Editing a nanobody against acetone carboxylase

A binder for this site on acetone carboxylase from Agrococcus casei has to deal with three kinds of chemistry at once: a patch of aromatic and aliphatic side chains, nearby positive charges, and a loop whose backbone offers hydrogen bonds. All structures described here, and all verdicts on whether an edit strengthened, weakened or maintained binding, came from computation rather than measurement.

The target sequence, possibly one domain of the enzyme, was: MTMLGFGSTPTYPQCSKTACREEAKWVVNWRNPKIHDADRIKQWAACDDHRDELYDFVAARDFPVSITPFGIEVSEI

The starting nanobody was: DVQLVESGGGLVQAGGSLRVSCAASGRTSRTAAMGWFRQAPGKEREFVAAIALLIHETYYADSVKGRFTISRDSAKNTVYLQMNSLKPEDTAVYYCAASLNIDLDYARRTTFYDYWGQGTQVTVSS

Predicted structure:
Amino acid sequence: MTMLGFGSTPTYPQCSKTACREEAKWVVNWRNPKIHDADRIKQWAACDDHRDELYDFVAARDFPVSITPFGIEVSEI
Amino acid sequence: DVQLVESGGGLVQAGGSLRVSCAASGRTSRTAAMGWFRQAPGKEREFVAAIALLIHETYYADSVKGRFTISRDSAKNTVYLQMNSLKPEDTAVYYCAASLNIDLDYARRTTFYDYWGQGTQVTVSS
């Protein structure tokens, strides 16, 4: 994970969207119920600009998906 | 639903370079990944490289890592495989593939891919 940050604040991860270098503020949590057990959750990091696009891409497949603020652990969805 | 057309194959001397391209058309908005496989005569189709289309992820077979680079041009729905330092054992038909599945843990498997191109021949001579 590439980190971008300056000053005294914690370093945030980079948005997962292709070609995006913005700081991620959100996590898109998802799983593939056809392939994985319910406890295998995948995570994409997202900036404000790409949060909804990444969410919608997963949701269009009817996969379980949720959005949480960055730094929140998710154990199920 | 999705049609894939490879181009750029040909004959090249060992140590040389070649770029193959895969243009995707049709209902491409749900495509989550694209990849390259290759098949030499008498062998099984083997994984070469894959790229996620929405997120920054690429994957390479060990045999090509450091020599081959997969990339895409999002404006053109086109994926490229830049092949450098080519060896005679790279000789094969190269197939482009596309997947609707977003779980790229499985991108090395042929069963992960939903659509396949017709292939382009790459021949590397000594």
């Amino acid at each position: 994970m590439t980190m971008l940050g300056f000053g005294s604040t914690p370093t945030y991860p980079q948005c997962s969207k292709t070609a995006c270098r913005e700081e991620a503020k959100w996590v898109v949590n998802w799983r593939n119920p056809k392939i994985h057990d319910a406890d295998r959750i995948k995570q994409w990091a997202a900036c404000d600009d790409h949060r909804d696009e990444l969410y919608d891409f997963v949701a269009a497949r009817d996969f379980p998906v949720s959005i949480t603020p960055f730094g929140i652990e998710v154990s199920e969805i | 639903d999705v049609q894939l057309v490879e181009s750029g194959g040909g004959l090249v001397q060992a140590g040389g370079s070649l770029r193959v391209s895969c243009a995707a058309s049709g209902r491409t908005s749900r495509t989550a990944a694209m990849g390259w496989f290759r098949q030499a005569p008498g062998k099984e189709r083997e994984f070469v490289a894959a790229i996620a289309l929405l997120i920054h992820e690429t994957y390479y077979a060990d045999s090509v890592k450091g020599r081959f680079t997969i990339s895409r041009d999002s404006a053109k729905n086109t994926v490229y495989l830049q092949m450098n330092s080519l060896k005679p054992e790279d000789t094969a038909v190269y197939y482009c593939a596309a997947s609707l599945n977003i779980d790229l843990d499985y991108a090395r498997r042929t069963t992960f891919y939903d659509y396949w191109g017709q292939g382009t021949q790459v021949t590397v001579s000594s």

Residues are numbered sequentially along each chain, not by an antibody scheme. Each design was made from the best design so far and compared with it.

The first edit was H56R in CDR2, where the histidine lay against target S16 and hydrogen-bonded to the backbone of S16 and K17. The design was predicted to bind more tightly, and R56 was carried forward. Arginine kept the backbone-to-backbone bond with S16 and bonded to the target backbone at C15, K17 and C20. Its length and multiple hydrogen-bond donors probably let it engage more of this loop.

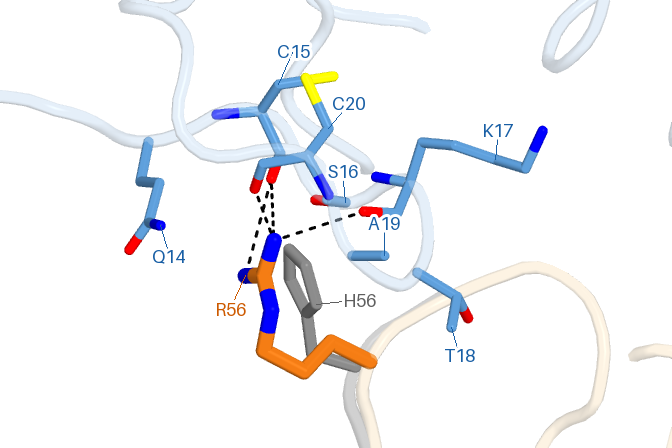
H56R beside the target loop from Q14 to C20, with the old side chain gray, the new one orange and target residues blue. Throughout, dashed lines are the polar contacts of just the one model drawn; the text counts only contacts that most of the models share.

L54W changed a CDR2 leucine that touched target K17, E53, L54 and F57 while its backbone bonded to T18. This edit was expected to reduce affinity. Tryptophan retained the T18 bonds and the contacts with E53 and F57, but lost those with target K17 and L54. The broad, rigid ring may have fitted less well between the target's loop and helix.

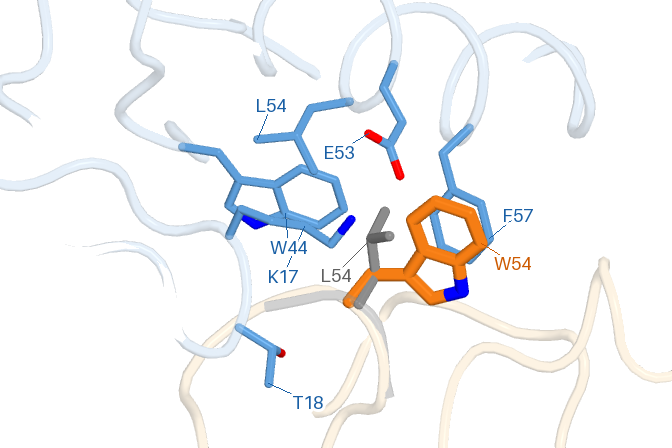
L54W with target K17, T18, E53, L54 and F57.

L54Y put tyrosine in place of the same leucine, between target K17 and F57. It was predicted to be harmful. The T18 bonds survived, but of the leucine's four packing partners only F57 remained, suggesting that a smaller ring did not solve the problem of shape.

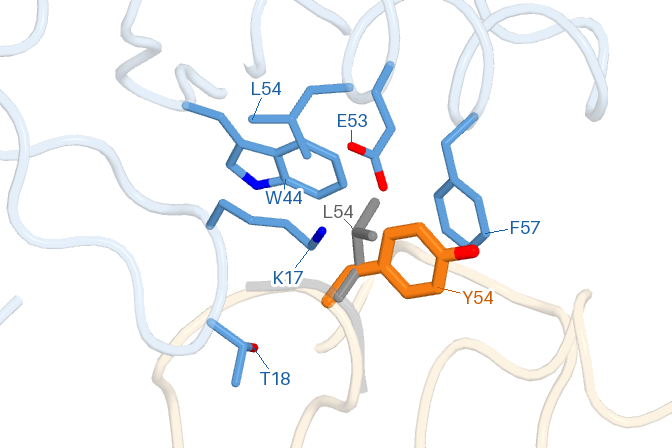
L54Y with target K17, T18, E53, L54 and F57.

In CDR3, Y106F removed the hydroxyl from a tyrosine resting on target I35. The edit was predicted to be harmless but offered no advantage, so Y106 stayed. Phenylalanine made the same contact, which suggests that the hydroxyl contributed little.

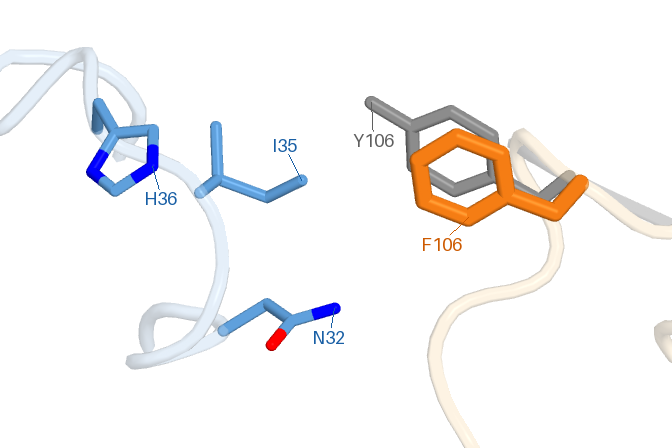
Y106F near target N32, I35 and H36.

R30Y/T31Y altered CDR1. Binder R30 had a backbone hydrogen bond to target R61, with their positive charges close together, while T31 only grazed target F57 and R61. The pair was predicted to bind more weakly. Y30 kept the bond and removed the like charge, and Y31 remained peripheral. These contacts do not explain the loss.

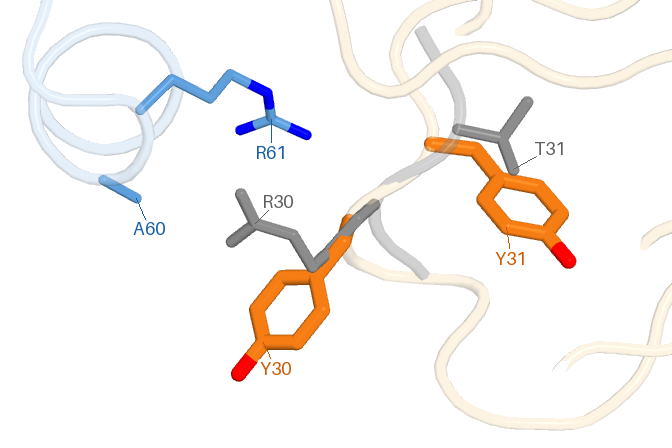
R30Y/T31Y beside target A60 and R61.

L54R/L100F replaced the CDR2 leucine lying against target K17, E53, L54 and F57, along with a CDR3 leucine whose backbone bonded to target R61. The combination was expected to reduce affinity sharply. No reliable binding arrangement emerged, so new contacts could not be read. Placing a positive charge near target K17 may have been costly, but either edit could have been responsible.

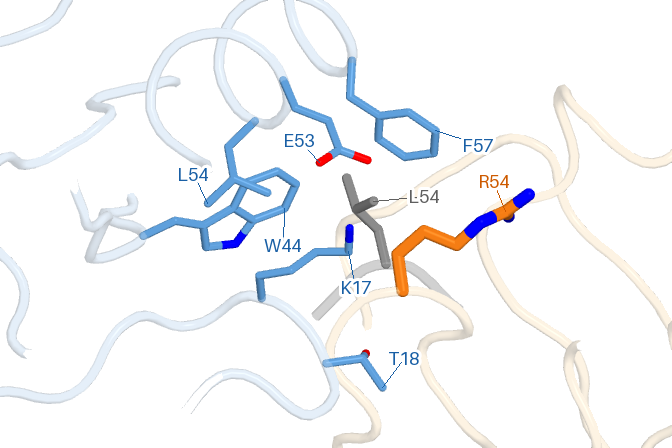
L54R laid onto the earlier design's pose, with target K17, T18, E53, L54 and F57.

L53V/D105E shortened a CDR2 side chain that scarcely reached target T18 and lengthened a CDR3 acid that formed salt bridges with target R40 and K42. Together they were expected to enhance affinity, and both joined R56 in the best design so far. V53 remained marginal, and E105 kept both salt bridges. Glutamate's extra reach may have improved their geometry, though the contacts were unchanged and neither edit was tested alone.

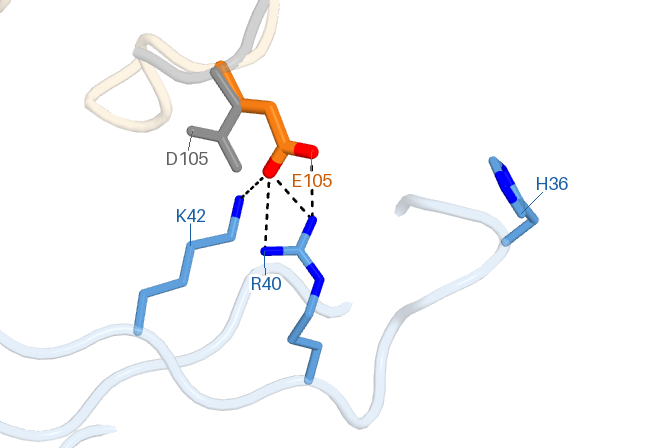
D105E with target H36, R40 and K42.

I102F/E105A changed that glutamate, paired with target R40 and K42, and the CDR3 isoleucine nestled among target W30, W44, F57, V58, R61 and F63. The prediction was for weaker binding. F102 touched the same residues, but A105 could form neither salt bridge, and binder D103 lost its packing against target N32 and K42. Losing the charge pairs is a plausible cause, although the larger ring may also have contributed.

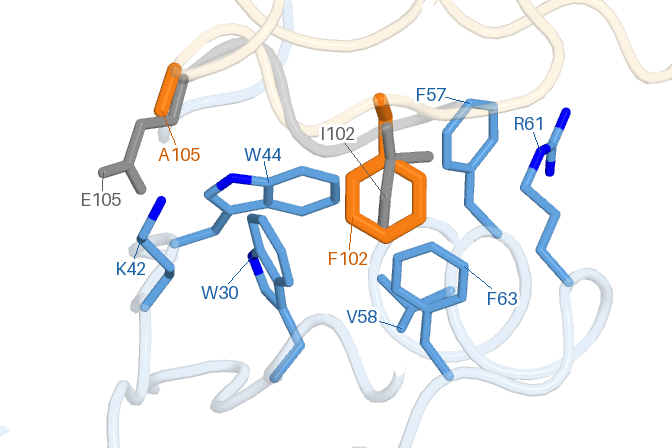
I102F/E105A with target W30, K42, W44, F57, V58, R61 and F63.

I55M/E105F again replaced the salt-bridging glutamate, together with a CDR2 isoleucine that contacted target S16, W44 and L54 and made a backbone bond to T18. This design was predicted to bind far more weakly. M55 kept the packing but lost the T18 bond. F105 merely leaned on target R40, and binder D103 lost its own salt bridge to K42. Leaving both target charges without acidic partners probably accounted for part of the damage.

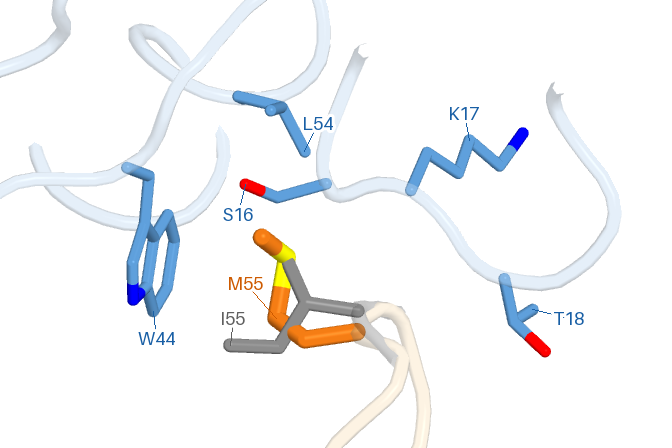
I55M with target S16, T18, W44 and L54.

L54F tested a plain aromatic ring in place of the leucine touching target K17, E53, L54 and F57. It was predicted to be harmful. Like tryptophan, phenylalanine kept E53, F57 and the T18 bonds while losing target K17 and L54. All three aromatics had lost those two contacts, so leucine's branched shape seemed to matter more than added surface.

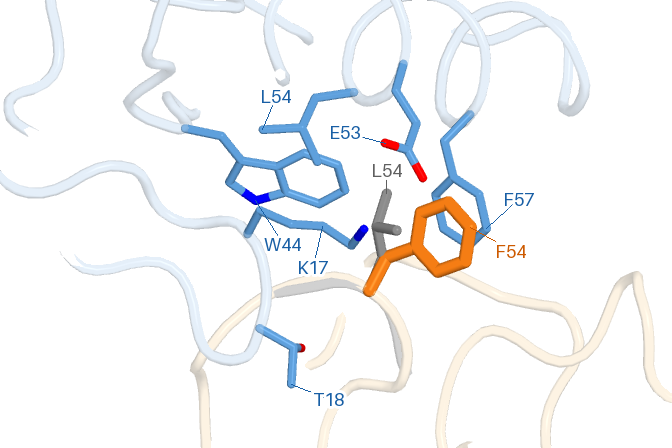
L54F with target K17, T18, E53, L54 and F57.

I55L moved a single branch on the side chain that met target S16, W44 and L54. Affinity was expected to fall. Leucine still touched S16 and W44, but lost target L54 and the backbone bond to T18. Methionine had also lost that bond, so isoleucine's branch next to the backbone may help hold this part of CDR2 in position.

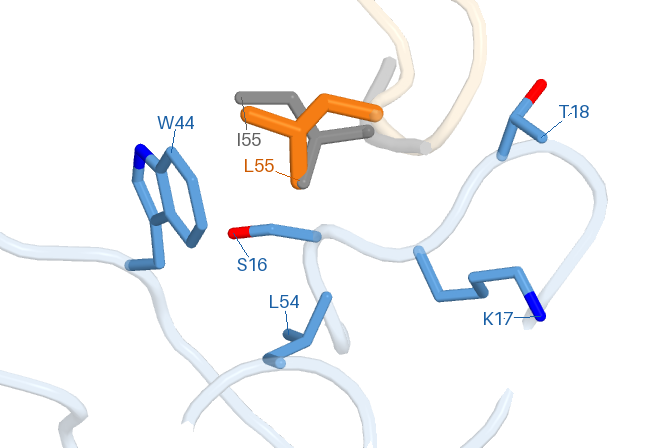
I55L with target S16, T18, W44 and L54.

V53F/R56N enlarged the valine at the fringe of target T18 and shortened the arginine bonded to the backbone of target C15, K17 and C20. The pair was predicted to be very harmful. F53 made a backbone bond to T18, but N56 retained only the backbone-to-backbone bond with S16. Asparagine was probably too short to replace arginine's network, though a cost from F53 could not be excluded.

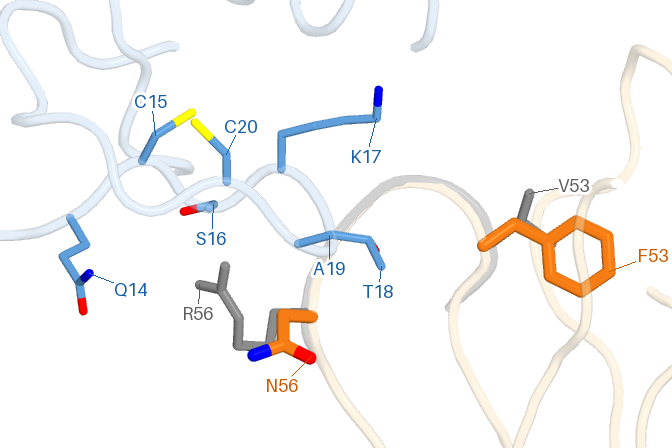
V53F/R56N beside the target loop from Q14 to C20.

S29K/L100A involved two residues near target R61: a CDR1 serine that only brushed it and the CDR3 leucine whose backbone bonded to it. The design was predicted to bind more tightly and became the best design so far, keeping both edits. A100 gave up its bond and binder I102 lost contact with R61. In exchange, binder K29 and T31 made backbone bonds to R61, and binder R30 and A32 settled against it. The smaller alanine may have let R61 shift toward CDR1, but the two edits were not separated.

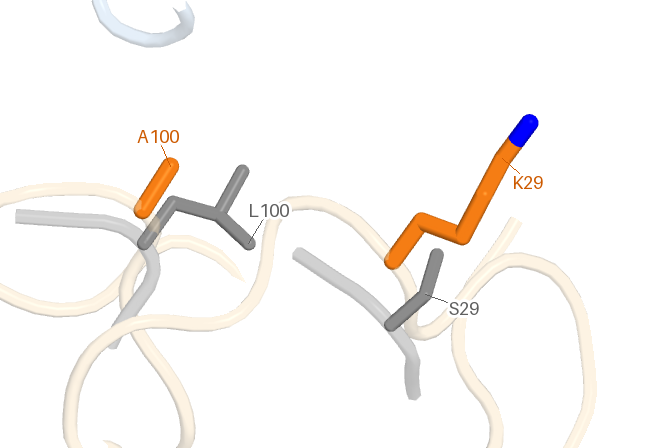
S29K/L100A, with no target residue close enough to be drawn.

L54R/Y106M replaced the leucine between target K17 and F57 and the tyrosine on target I35. A large drop in affinity was expected. M106 still touched I35, while R54 kept the T18 bonds but packed only against F57. Several of the new CDR1 contacts with target R61 also disappeared. Both designs containing R54 had fared badly, consistent with a poor fit for a long, charged side chain there, although each carried a second edit.

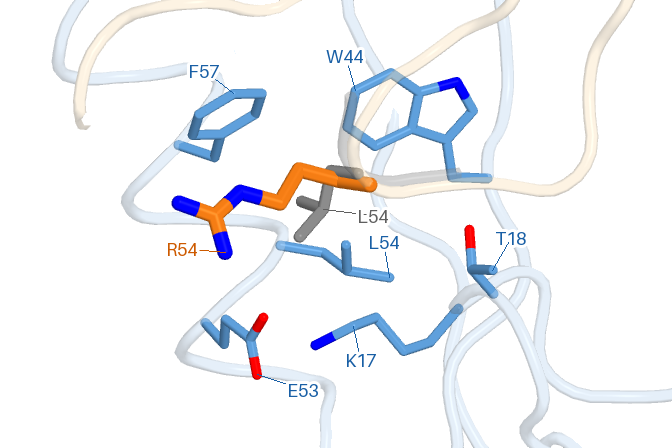
L54R with target K17, T18, E53, L54 and F57.

K29Q/I102F changed the lysine whose backbone bonded to target R61 and the isoleucine among target W30, W44, F57, V58 and F63. It was predicted to bind more weakly. F102 kept those partners and added R61, but Q29 lost its bond, and binder R30, T31 and A32 each lost an interaction with R61. Either the ring or the glutamine could have disturbed the CDR1 arrangement.

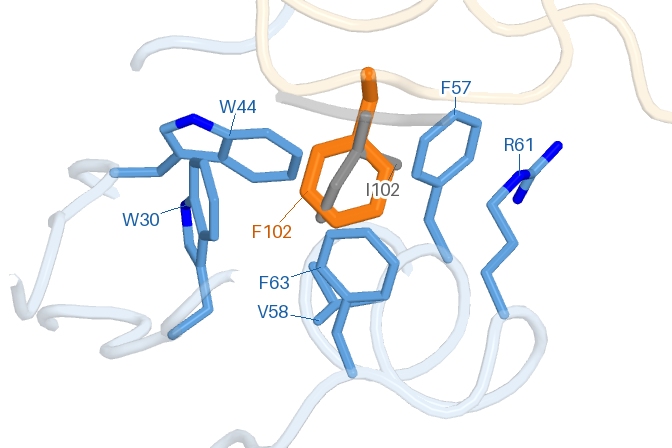
I102F with target W30, W44, F57, V58, R61 and F63.

I102R/Y106W put arginine in place of the isoleucine in that hydrophobic patch and enlarged the ring on target I35. These edits were predicted to be severely harmful, and the complex could not be modelled with confidence. Burying a positive charge among nonpolar groups near target R61 is a likely difficulty, though the effect of W106 remained unknown.

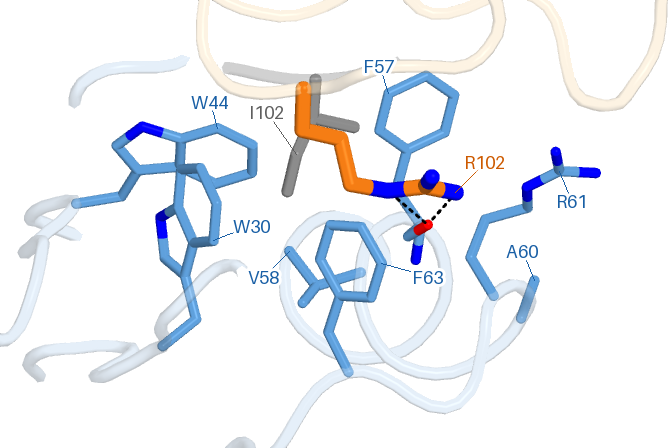
I102R with target W30, W44, F57, V58, R61 and F63.

I102W/D103Y replaced the same isoleucine and the neighboring aspartate, which touched target W30, hydrogen-bonded to N32 and formed a salt bridge with K42. Much weaker binding was predicted, again without a trustworthy model of the complex. Two large rings may have crowded the site, and tyrosine could not supply the aspartate's negative charge.

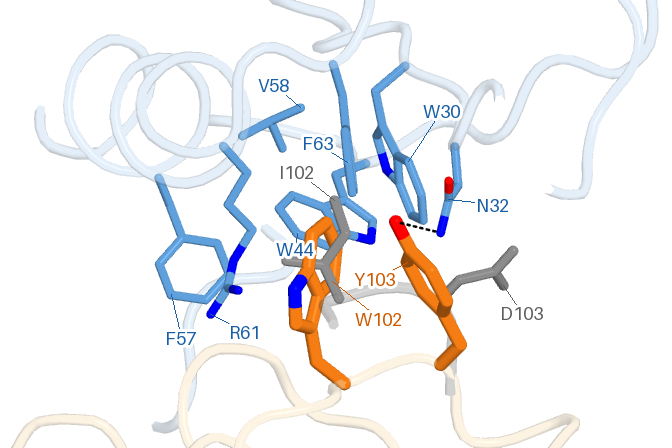
I102W/D103Y with target W30, N32, W44, F57 and F63.

The best design overall combined S29K/L53V/H56R/L100A/D105E. It had a confidently modelled interface and was predicted to bind far more tightly than the starting nanobody.

Its sequence was: DVQLVESGGGLVQAGGSLRVSCAASGRTKRTAAMGWFRQAPGKEREFVAAIAVLIRETYYADSVKGRFTISRDSAKNTVYLQMNSLKPEDTAVYYCAASANIDLEYARRTTFYDYWGQGTQVTVSS

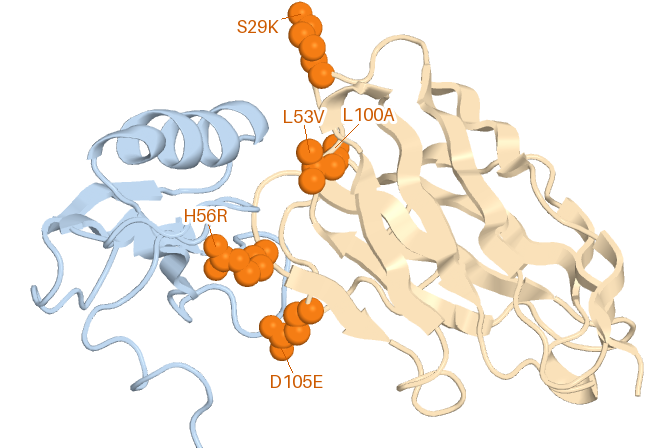
The whole final complex, with the target pale blue, the binder pale orange and side chains that differ from the start as orange spheres.

For this target, the predictions favor branched aliphatic side chains at the center of the interface: binder L54 between target K17 and F57, I55 against S16 and W44, and I102 in the hydrophobic patch. Around them, they favor a long hydrogen-bond donor, binder R56, for the target's loop backbone, and acids at binder 103 and 105 facing target K42 and R40. Tyrosine or phenylalanine at binder 106 suits target I35, and binder K29 with A100 is favored as a pair, with the CDR1 backbone engaging target R61. The predictions argue against aromatics at binder 54 and leucine at 55. Less certainly, because those edits came in pairs, they also discourage arginine at 54, bulk or charge at 102, a short side chain at 56, tyrosines at 30 and 31, and removal of either acid.